Nanobody variants against a Sphingobacterium MmpS family protein

The binder covered a face of the target built mainly from beta strands, where small polar side chains lay among a few hydrophobic ones, with loops at the edge. The target was an MmpS family transport accessory protein from Sphingobacterium, and the binder was a nanobody. All structures, and all judgments of whether binding rose, fell or held, were computed rather than measured.

Target sequence: MKNLRNLSLILLSLTFTLSSCSKDDEPTPGSETKEVQYKIIGSTGVNISTIVYYDGDTPVSKTGNFGSEWTSEAKISTKTPMISANGMGPNDNSTLKAQIIVDGKVVKESAASTGKILQTNVSLF

Starting nanobody: QVQLVESGGGLVQAGGSLRLSCAASGSNANKFIMGWYRQAPGKQRELVAAIDSVGNTKYADSVKGRFTLSRDNAKNTVYLQMNSLKPEDTAVYYCNVLAFGQYWGQGTQVTVSS

Structure prediction before any mutation:
């Protein structure tokens, strides 16, 4: 089940490589490895089409028609626990949110985005 | 970072056509929802059209049947073909991509004269 580390979003990883010189406000990846699970939750009728997260140091991207809810493998080891997702909903009240789960507990959850065109992200670092 | 460059705006008579282009600089923009919004003076910005990574589209009701959004993933570019233009389509058109954040282009003016 860990065979899908095929394609990376190198653009999404650039923020950690540039933190050393001139950018005070860029987030720094965490110093310790965490084991996490990710979850993306849309309201009824939302289709999630893009999911990007880190597995180790490697950004993993998935595209497709995932429906209204998506959950990762139970344990993903990374120093950069973060996930982003896109979706489209049927109406202006449609929602999308993301969760980071550690040891079966939701430890961080994004505010729900709302609308027909939806993006969410969350990080734990 | 993602930068977006719009082109193709201008002045056109009612009933005419324009094709807007939005090129994304930065890898993998083709994996994200991209779209067009517009804002006329004194009005709120509104969605015009959006396309997801697998080709699903949404259009505002006011442009359905007249506007067509497509994407060229090899060029990281989306195109908005605008036909049967009306004076009420006059606005600044903004390209948008939803990656780890929301990124906007600078806007391109479309003016439709009667």
């Amino acid at each position: 089940m860990k065979n899908l580390r095929n394609l990376s979003l190198i653009l999404l990883s650039l923020t950690f490589t540039l933190s050393s010189c001139s950018k005070d406000d860029e987030p720094t990846p965490g110093s310790e490895t965490k084991e996490v699970q990710y979850k993306i939750i849309g309201s009824t009728g939302v289709n999630i089409s893009t999911i990007v997260y880190y597995d180790g140091d490697t950004p993993v991207s998935k595209t497709g028609n995932f429906g209204s809810e998506w959950t990762s493998e139970a344990k993903i080891s990374t120093k950069t626990p973060m996930i982003s997702a896109n979706g489209m909903g049927p109406n202006d009240n449609s929602t999308l949110k993301a969760q980071i789960i550690v040891d079966g507990k939701v430890v961080k959850e994004s505010a729900a985005s709302t609308g027909k065109i939806l993006q969410t992200n969350v990080s734990l670092f | 970072q993602v930068q977006l460059v719009e082109s193709g705006g201008g002045l056109v008579q009612a009933g005419g056509s324009l094709r807007l282009s939005c090129a994304a600089s930065g890898s993998n923009a083709n994996k994200f929802i991209m779209g067009w919004y517009r804002q006329a003076p004194g009005k709120q910005r509104e969605l015009v059209a959006a396309i997801d990574s697998v080709g699903n589209t949404k259009y505002a009701d006011s442009v359905k049947g007249r506007f067509t959004l497509s994407r060229d993933n090899a060029k990281n570019t989306v195109y908005l073909q605008m036909n049967s233009l009306k004076p009420e389509d006059t606005a600044v058109y903004y390209c948008n991509v939803l990656a780890f954040g929301q990124y906007w282009g600078q806007g391109t003016q479309v003016t439709v004269s009667s």

Residues are numbered sequentially along each chain, not by an antibody scheme. Edits always refer to the binder, and each variant was compared with the template, the best design up to that point.

1. Gln102Glu was predicted to strengthen binding. Neither side chain at this CDR3 position kept steady contact with the target. The pose shifted and the binder's Phe100 lost a backbone hydrogen bond to target Asn121, so the contacts did not explain the gain. This variant became the template.

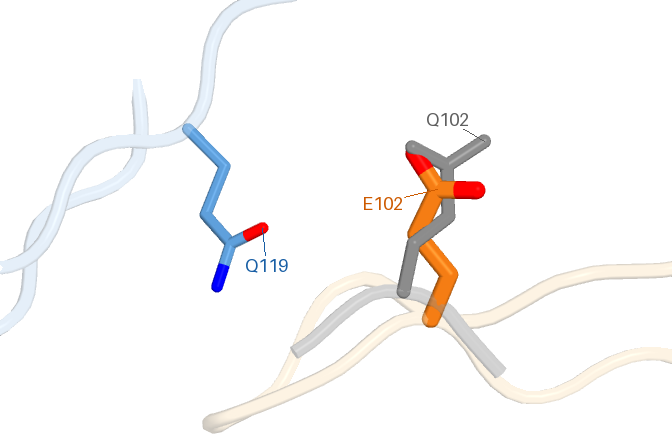
Gln102Glu near target Gln119, with the old side chain gray, the new one orange and target residues blue. In every panel, a dashed line is a polar contact in that particular model; some don't hold up in repeat predictions, and the text doesn't count them.

2. Ile33His left the modelled hold on the target far looser. In CDR1, Ile33 had rested against target Asn86, Gly87, Met88 and Ile117, with a backbone hydrogen bond to Asn86. The variant had no reliable pose. A polar ring probably suited this largely nonpolar patch poorly.

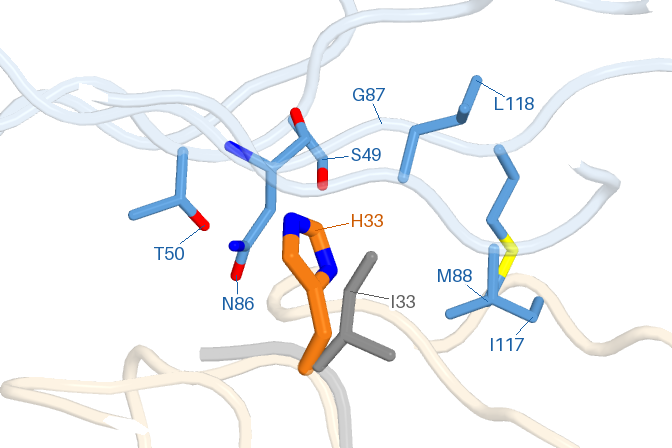
Ile33His laid onto the earlier pose, with target Asn86, Gly87, Met88 and Ile117.

3. The Ala99Gly variant looked, in the prediction, like a much worse binder than the template. Ala99 in CDR3 had hydrogen-bonded through its backbone to target Gln119, and the variant could not be placed with confidence. Glycine can make the same bond, but its flexibility may have unsettled the loop in this sequence context.

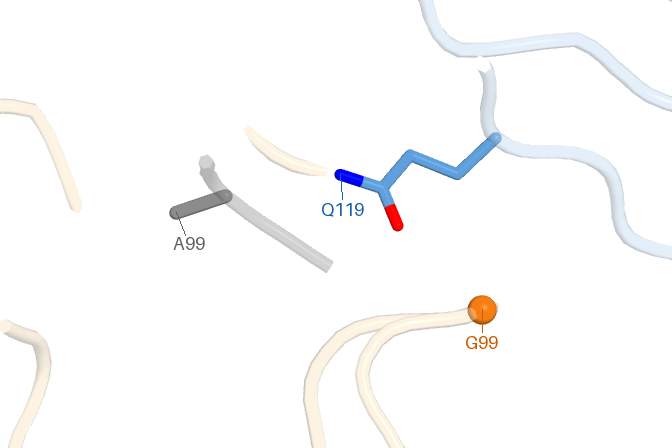
Ala99Gly laid onto the earlier pose, beside target Gln119.

4. Scoring Phe100Leu suggested poorer binding. The CDR3 ring had lain against target Val52, Met82 and Ser84, while its backbone bonded to Gln119. Leucine only grazed Val52, Ser84 and Gln119, so the site seemed to need the breadth of a ring as well as hydrophobicity.

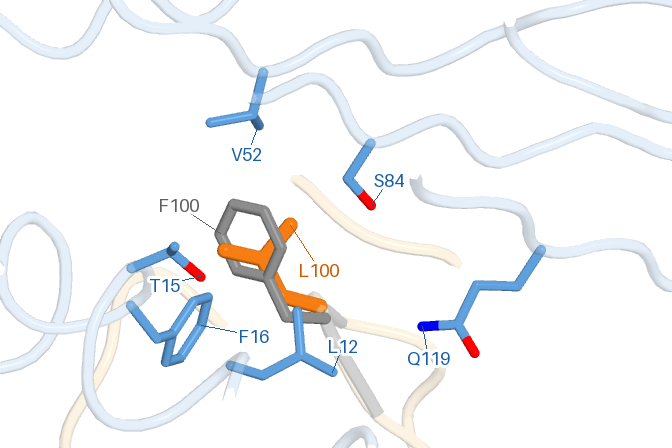
Phe100Leu with the old binder laid onto the new pose, near target Val52, Ser84 and Gln119.

5. What Ser53Asp did to predicted binding was reduce it sharply. Ser53 in CDR2 had hydrogen-bonded to target Thr50 and the backbone of Ser49, and touched Thr63. No dependable pose remained, possibly because a carboxylate was costly to bury among these neutral residues.

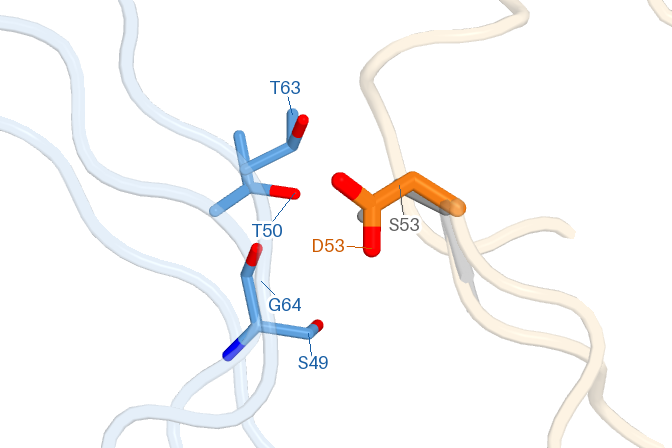
Ser53Asp laid onto the earlier pose, with target Ser49, Thr50 and Thr63.

6. After Ala99Ser+Phe100Leu+Glu102Gln, the binder was expected to hold on far more loosely than the template. Its placement was uncertain, leaving the old CDR3 contacts with target Val52, Met82, Ser84 and Gln119 in doubt. The set repeated the unfavorable leucine and undid the earlier gain, so the serine's share was unknown.

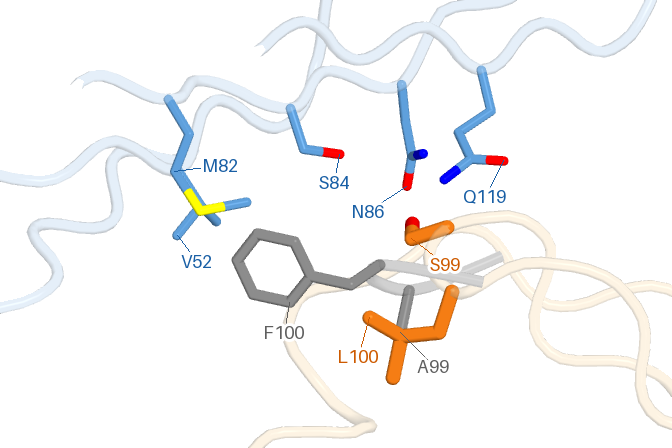
Phe100Leu and Ala99Ser laid onto the earlier pose, with target Val52, Met82, Ser84 and Gln119.

7. Phe32Gly+Ser53Arg+Asn56Asp was predicted to weaken binding greatly, and gave no trustworthy pose. Glycine removed a CDR1 ring that had covered target Thr50 and Val52. The other edits put charges in CDR2, where serine had bonded to target Ser49 and Thr50, and asparagine to Asn65. Any of them could have contributed.

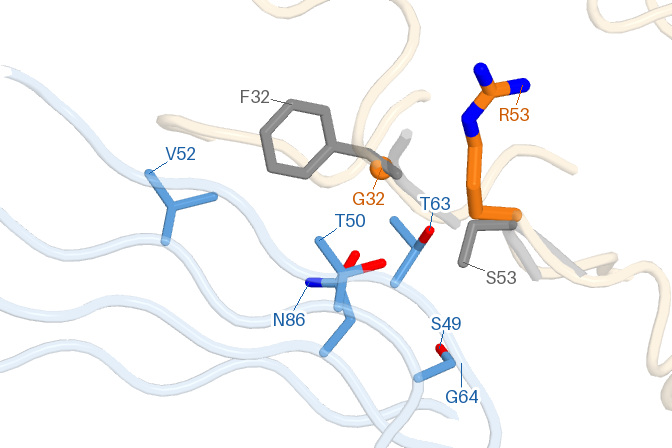
Ser53Arg and Phe32Gly laid onto the earlier pose, with target Ser49, Thr50, Val52 and Thr63.

8. Asn56Glu left the computed hold much looser. The CDR2 amide had hydrogen-bonded to Asn65 in a target loop, whereas glutamate merely brushed target Met88. Added length and charge may have been unwelcome, since the lost bond alone hardly accounted for so large a drop.

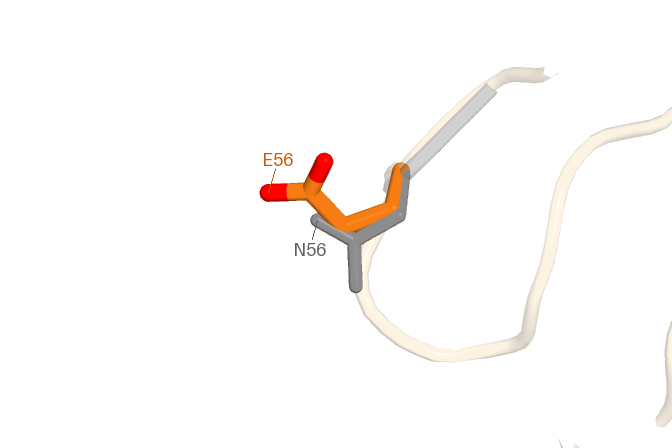
Asn56Glu with the old binder laid onto the new pose and no target residue close enough to draw.

9. The Asn28Phe variant looked like a better binder in the model. Asn28 in CDR1 had made no lasting contact, while phenylalanine just reached target Pro59, and the binder's Lys31 came away from target Thr63. Aromatic rings pair well with proline, although so light a touch was only a tentative explanation. This variant became the template.

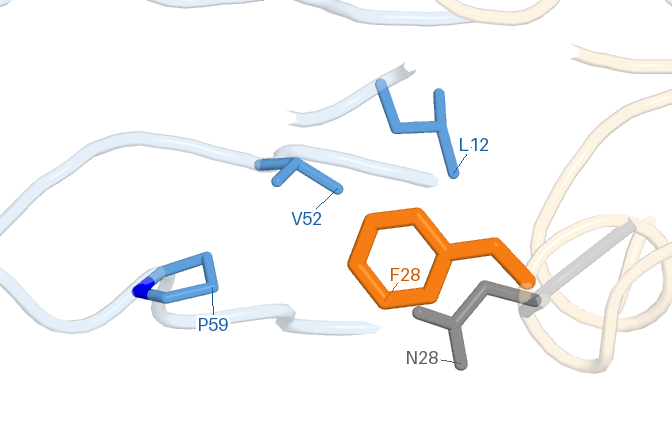
Asn28Phe with the old binder laid onto the new pose, near target Val52 and Pro59.

10. Scoring Lys31Asp+Phe32Asp+Asn56Met suggested far poorer binding, with no convincing pose. Lys31 had touched target Ser61 and bonded through its backbone to Thr50, Phe32 had covered target Thr50 and Val52, and Asn56 had bonded to target Asn65. Adjacent carboxylates on an uncharged surface were a plausible cause, but methionine also gave up the amide, and the effects could not be separated.

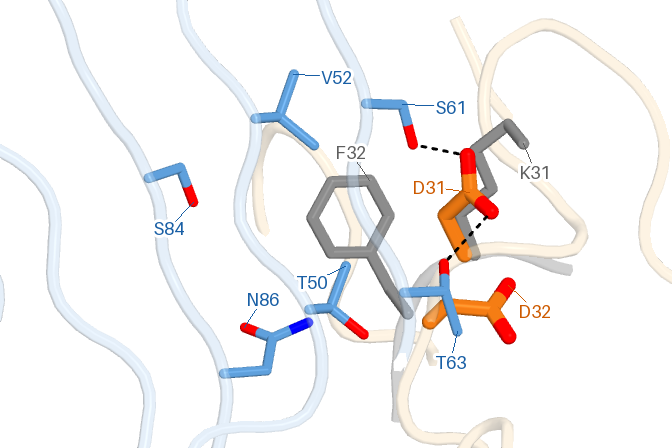
Lys31Asp and Phe32Asp with target Thr50, Val52 and Ser61.

11. What Ser53Val did to predicted binding was essentially nothing. Valine gave up the serine's hydrogen bonds but rested against target Ser49 and Thr63. The binder's Phe28 also settled onto target Pro59, and its Phe32 reached target Asn86. Packing apparently made up for the polar contacts. The template was kept.

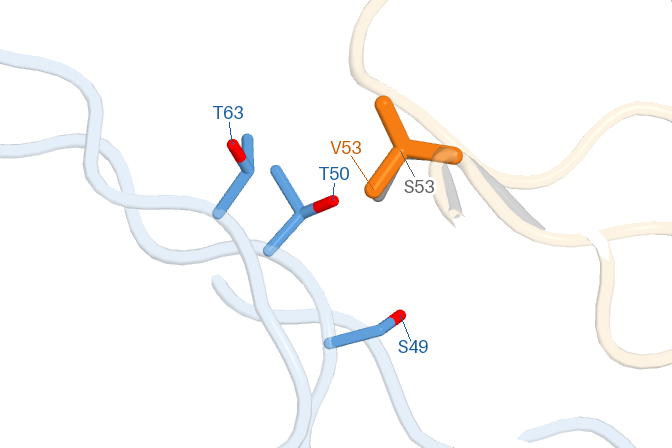
Ser53Val with target Ser49, Thr50 and Thr63.

12. After Asp52Asn+Asn56His+Ala99Ser, the modelled binder held on much more loosely and had no clear position. In the template, Asp52 in CDR2 had touched target Ser49 and Met88, Asn56 had bonded to target Asn65, and the Ala99 backbone to target Ser84 and Gln119. With both CDR2 and CDR3 altered, no single edit could be blamed.

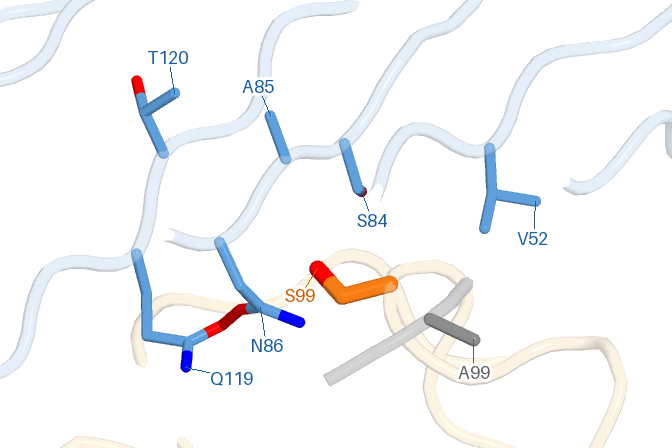
Ala99Ser with target Ser84, Asn86 and Gln119.

13. Asp52Tyr was predicted to weaken binding severely. The short aspartate had fitted against target Ser49 and Met88, and with tyrosine no reliable pose emerged. The ring may have been too bulky, or the carboxylate may have helped to shape CDR2.

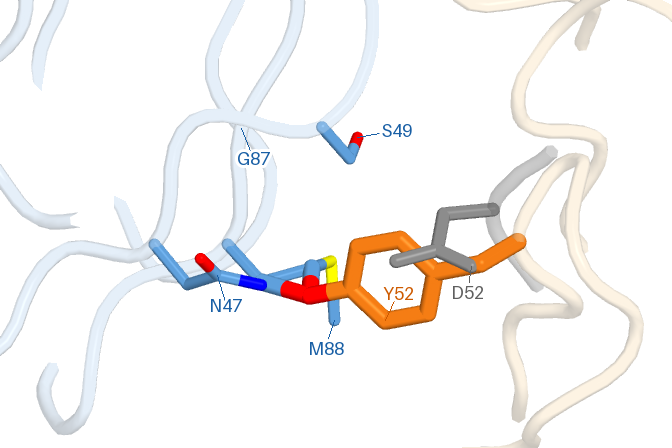
Asp52Tyr with target Asn47, Ser49, Gly87 and Met88.

14. Ser53His left the expected hold about as it was. Histidine kept only the contact with target Thr63. The binder's Phe28 gained target Pro59 and Ser61, its Lys31 moved from Ser61 to Thr63, and its Asp52 left target Met88. Valine and histidine were both tolerated, which suggested that aspartate's problem had been its charge. The template stayed.

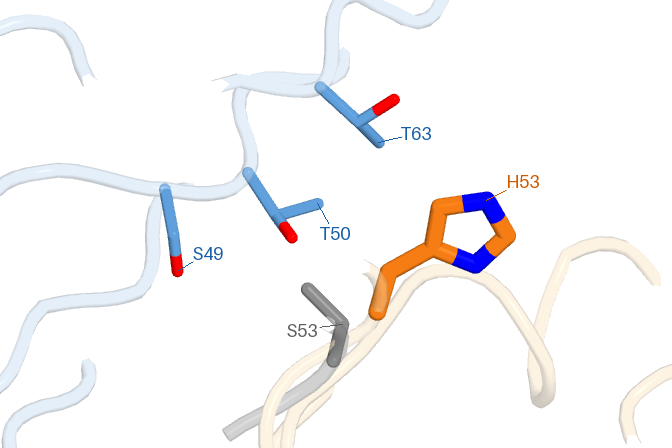
Ser53His with target Ser49, Thr50 and Thr63.

15. The Phe32Trp+Ile33Leu+Tyr103Asp variant looked, by computation, like a worse binder. Tryptophan extended the old ring's reach to target Ser84, Ala85 and Asn86, and leucine kept isoleucine's contacts. Position 103, previously unengaged, made a backbone bond to target Arg5. However, the pose shifted, the binder's Leu98 lost target Asn86 and Gln119, and its Phe100 lost target Val52. The gains may have come at CDR3's expense.

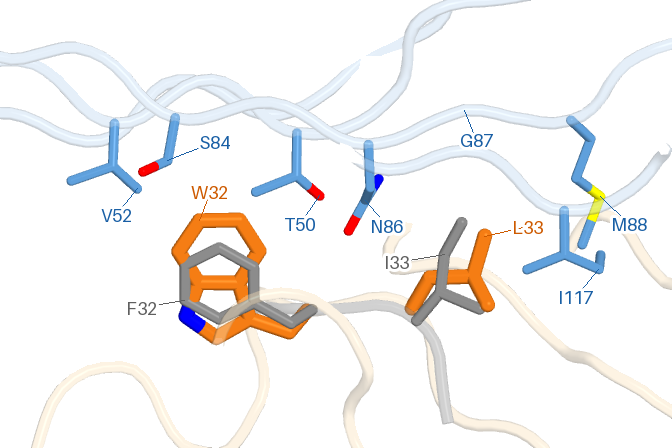
Ile33Leu and Phe32Trp with target Thr50, Val52, Asn86, Met88 and Ile117.

16. Scoring Leu98Phe+Gly101Asn+Tyr103Lys, all in CDR3, suggested poorer binding. Phenylalanine kept leucine's contacts with target Asn86 and Gln119 and added Ile117. Asn101 lost the glycine's faint touch on Gln119, position 103 remained free, and the binder's Asp52 left target Met88. These small changes did not clearly explain the decline.

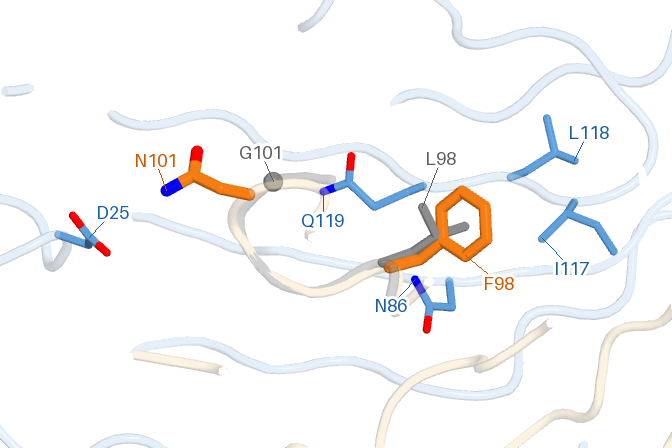
Leu98Phe and Gly101Asn with target Asn86, Ile117 and Gln119.

17. What Ser53Val+Leu98Asn+Ala99Gly did to predicted binding was improve it. Val53 touched target Thr63 without the serine's bonds, and Asn98 stayed against target Gln119 but lost the backbone bond to Asn86. Gly99 kept backbone bonds to target Ser84 and Gln119 and added Asn121. The binder's Phe28 gained target Pro59 and its Phe32 gained Ser84 and Asn86, while its Leu47 left target Ile117 and its Asp52 left Met88. Alone, valine had been neutral and glycine very unfavorable on an earlier template, so the gain probably depended on context, perhaps a closer fit of the CDR3 backbone. All three edits entered the template.

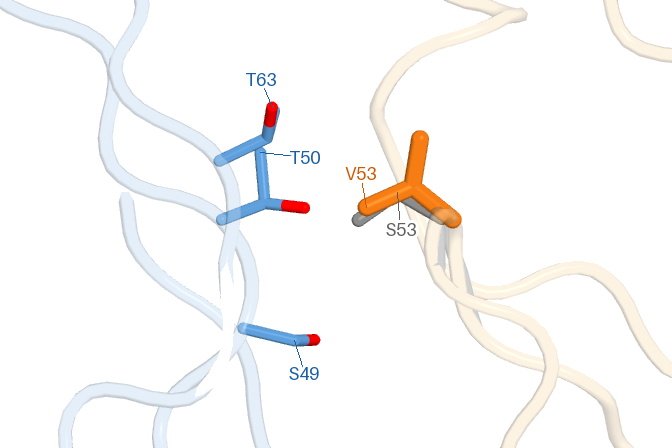
Ser53Val with target Ser49, Thr50 and Thr63.

18. After Phe32Leu, the binder was predicted to hold on far more loosely. The ring had spanned target Thr50, Val52, Ser84 and Asn86, whereas leucine only skimmed Asn86. Backbone bonds from the binder's Ile33 to target Asn86 and from its Gly99 to target Ser84 disappeared, and new contacts from its Lys31, Asp52 and Asn98 did not compensate. The ring seemed to brace both CDR1 and CDR3.

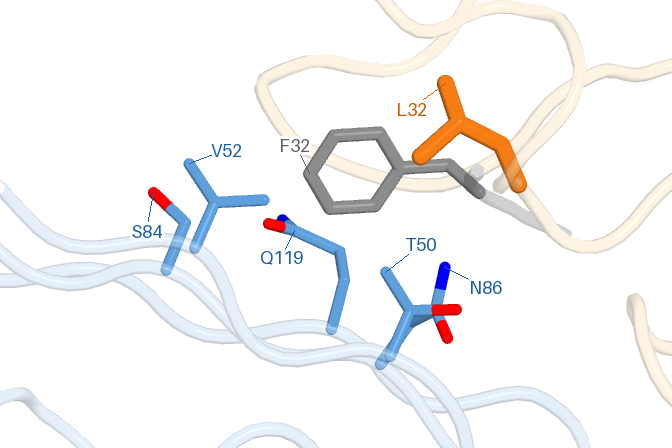
Phe32Leu with target Thr50, Val52, Ser84 and Asn86.

19. Val54Leu was predicted to leave binding about unchanged. The longer CDR2 side chain kept target Gly64 and reached Asn65. The binder's Asp52 regained target Met88, but its Asn56 lost the bond to Asn65. This appeared to be an even trade, and the template was kept.

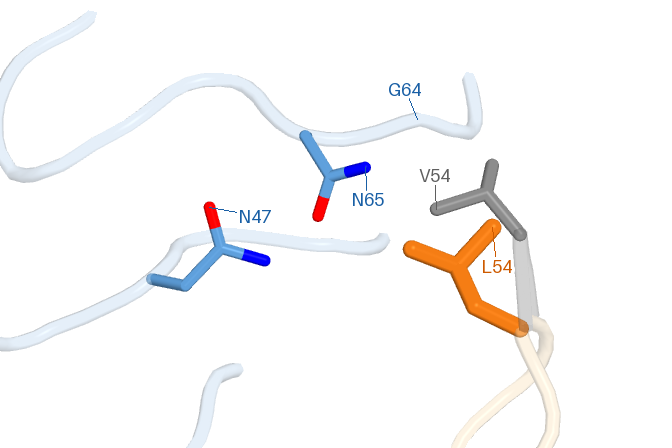
Val54Leu with target Asn47, Gly64 and Asn65.

The best design was variant 17, which carried Asn28Phe+Ser53Val+Leu98Asn+Ala99Gly+Gln102Glu. Its modelled interface was confident, and it was predicted to bind far better than the starting nanobody.

Final nanobody: QVQLVESGGGLVQAGGSLRLSCAASGSFANKFIMGWYRQAPGKQRELVAAIDVVGNTKYADSVKGRFTLSRDNAKNTVYLQMNSLKPEDTAVYYCNVNGFGEYWGQGTQVTVSS

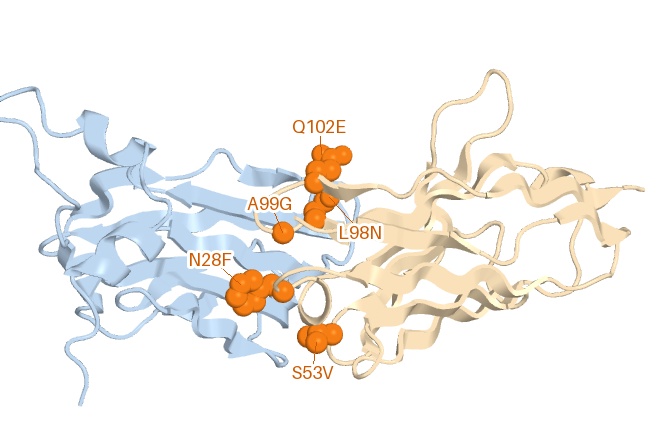
The final complex, with the target pale blue, the binder pale orange and side chains changed from the start as orange spheres.

The predictions favored aromatic cover of the target's strand face. The binder's Phe32 lay across target Thr50, Val52, Ser84 and Asn86, its Phe100 across target Val52, Tyr54, Met82, Ile83 and Ser84, and its Phe28 on target Val52 and Pro59. They also favored an aliphatic side chain at binder position 33, against target Met88 and Ile117. Backbone hydrogen bonds ran from binder positions 31, 33 and 99 to target Thr50, Asn86, Ser84, Gln119 and Asn121. Gly99 was favored only in the design that also carried Asn98 and Val53. In CDR2, the predictions supported keeping Asp52 and Asn56, with an uncharged residue at 53 and valine or leucine at 54. Glu102 helped for reasons the contacts did not reveal. The predictions argued against leucine at binder position 32 or 100, histidine at 33, tyrosine at 52, and acidic side chains at 53 or 56.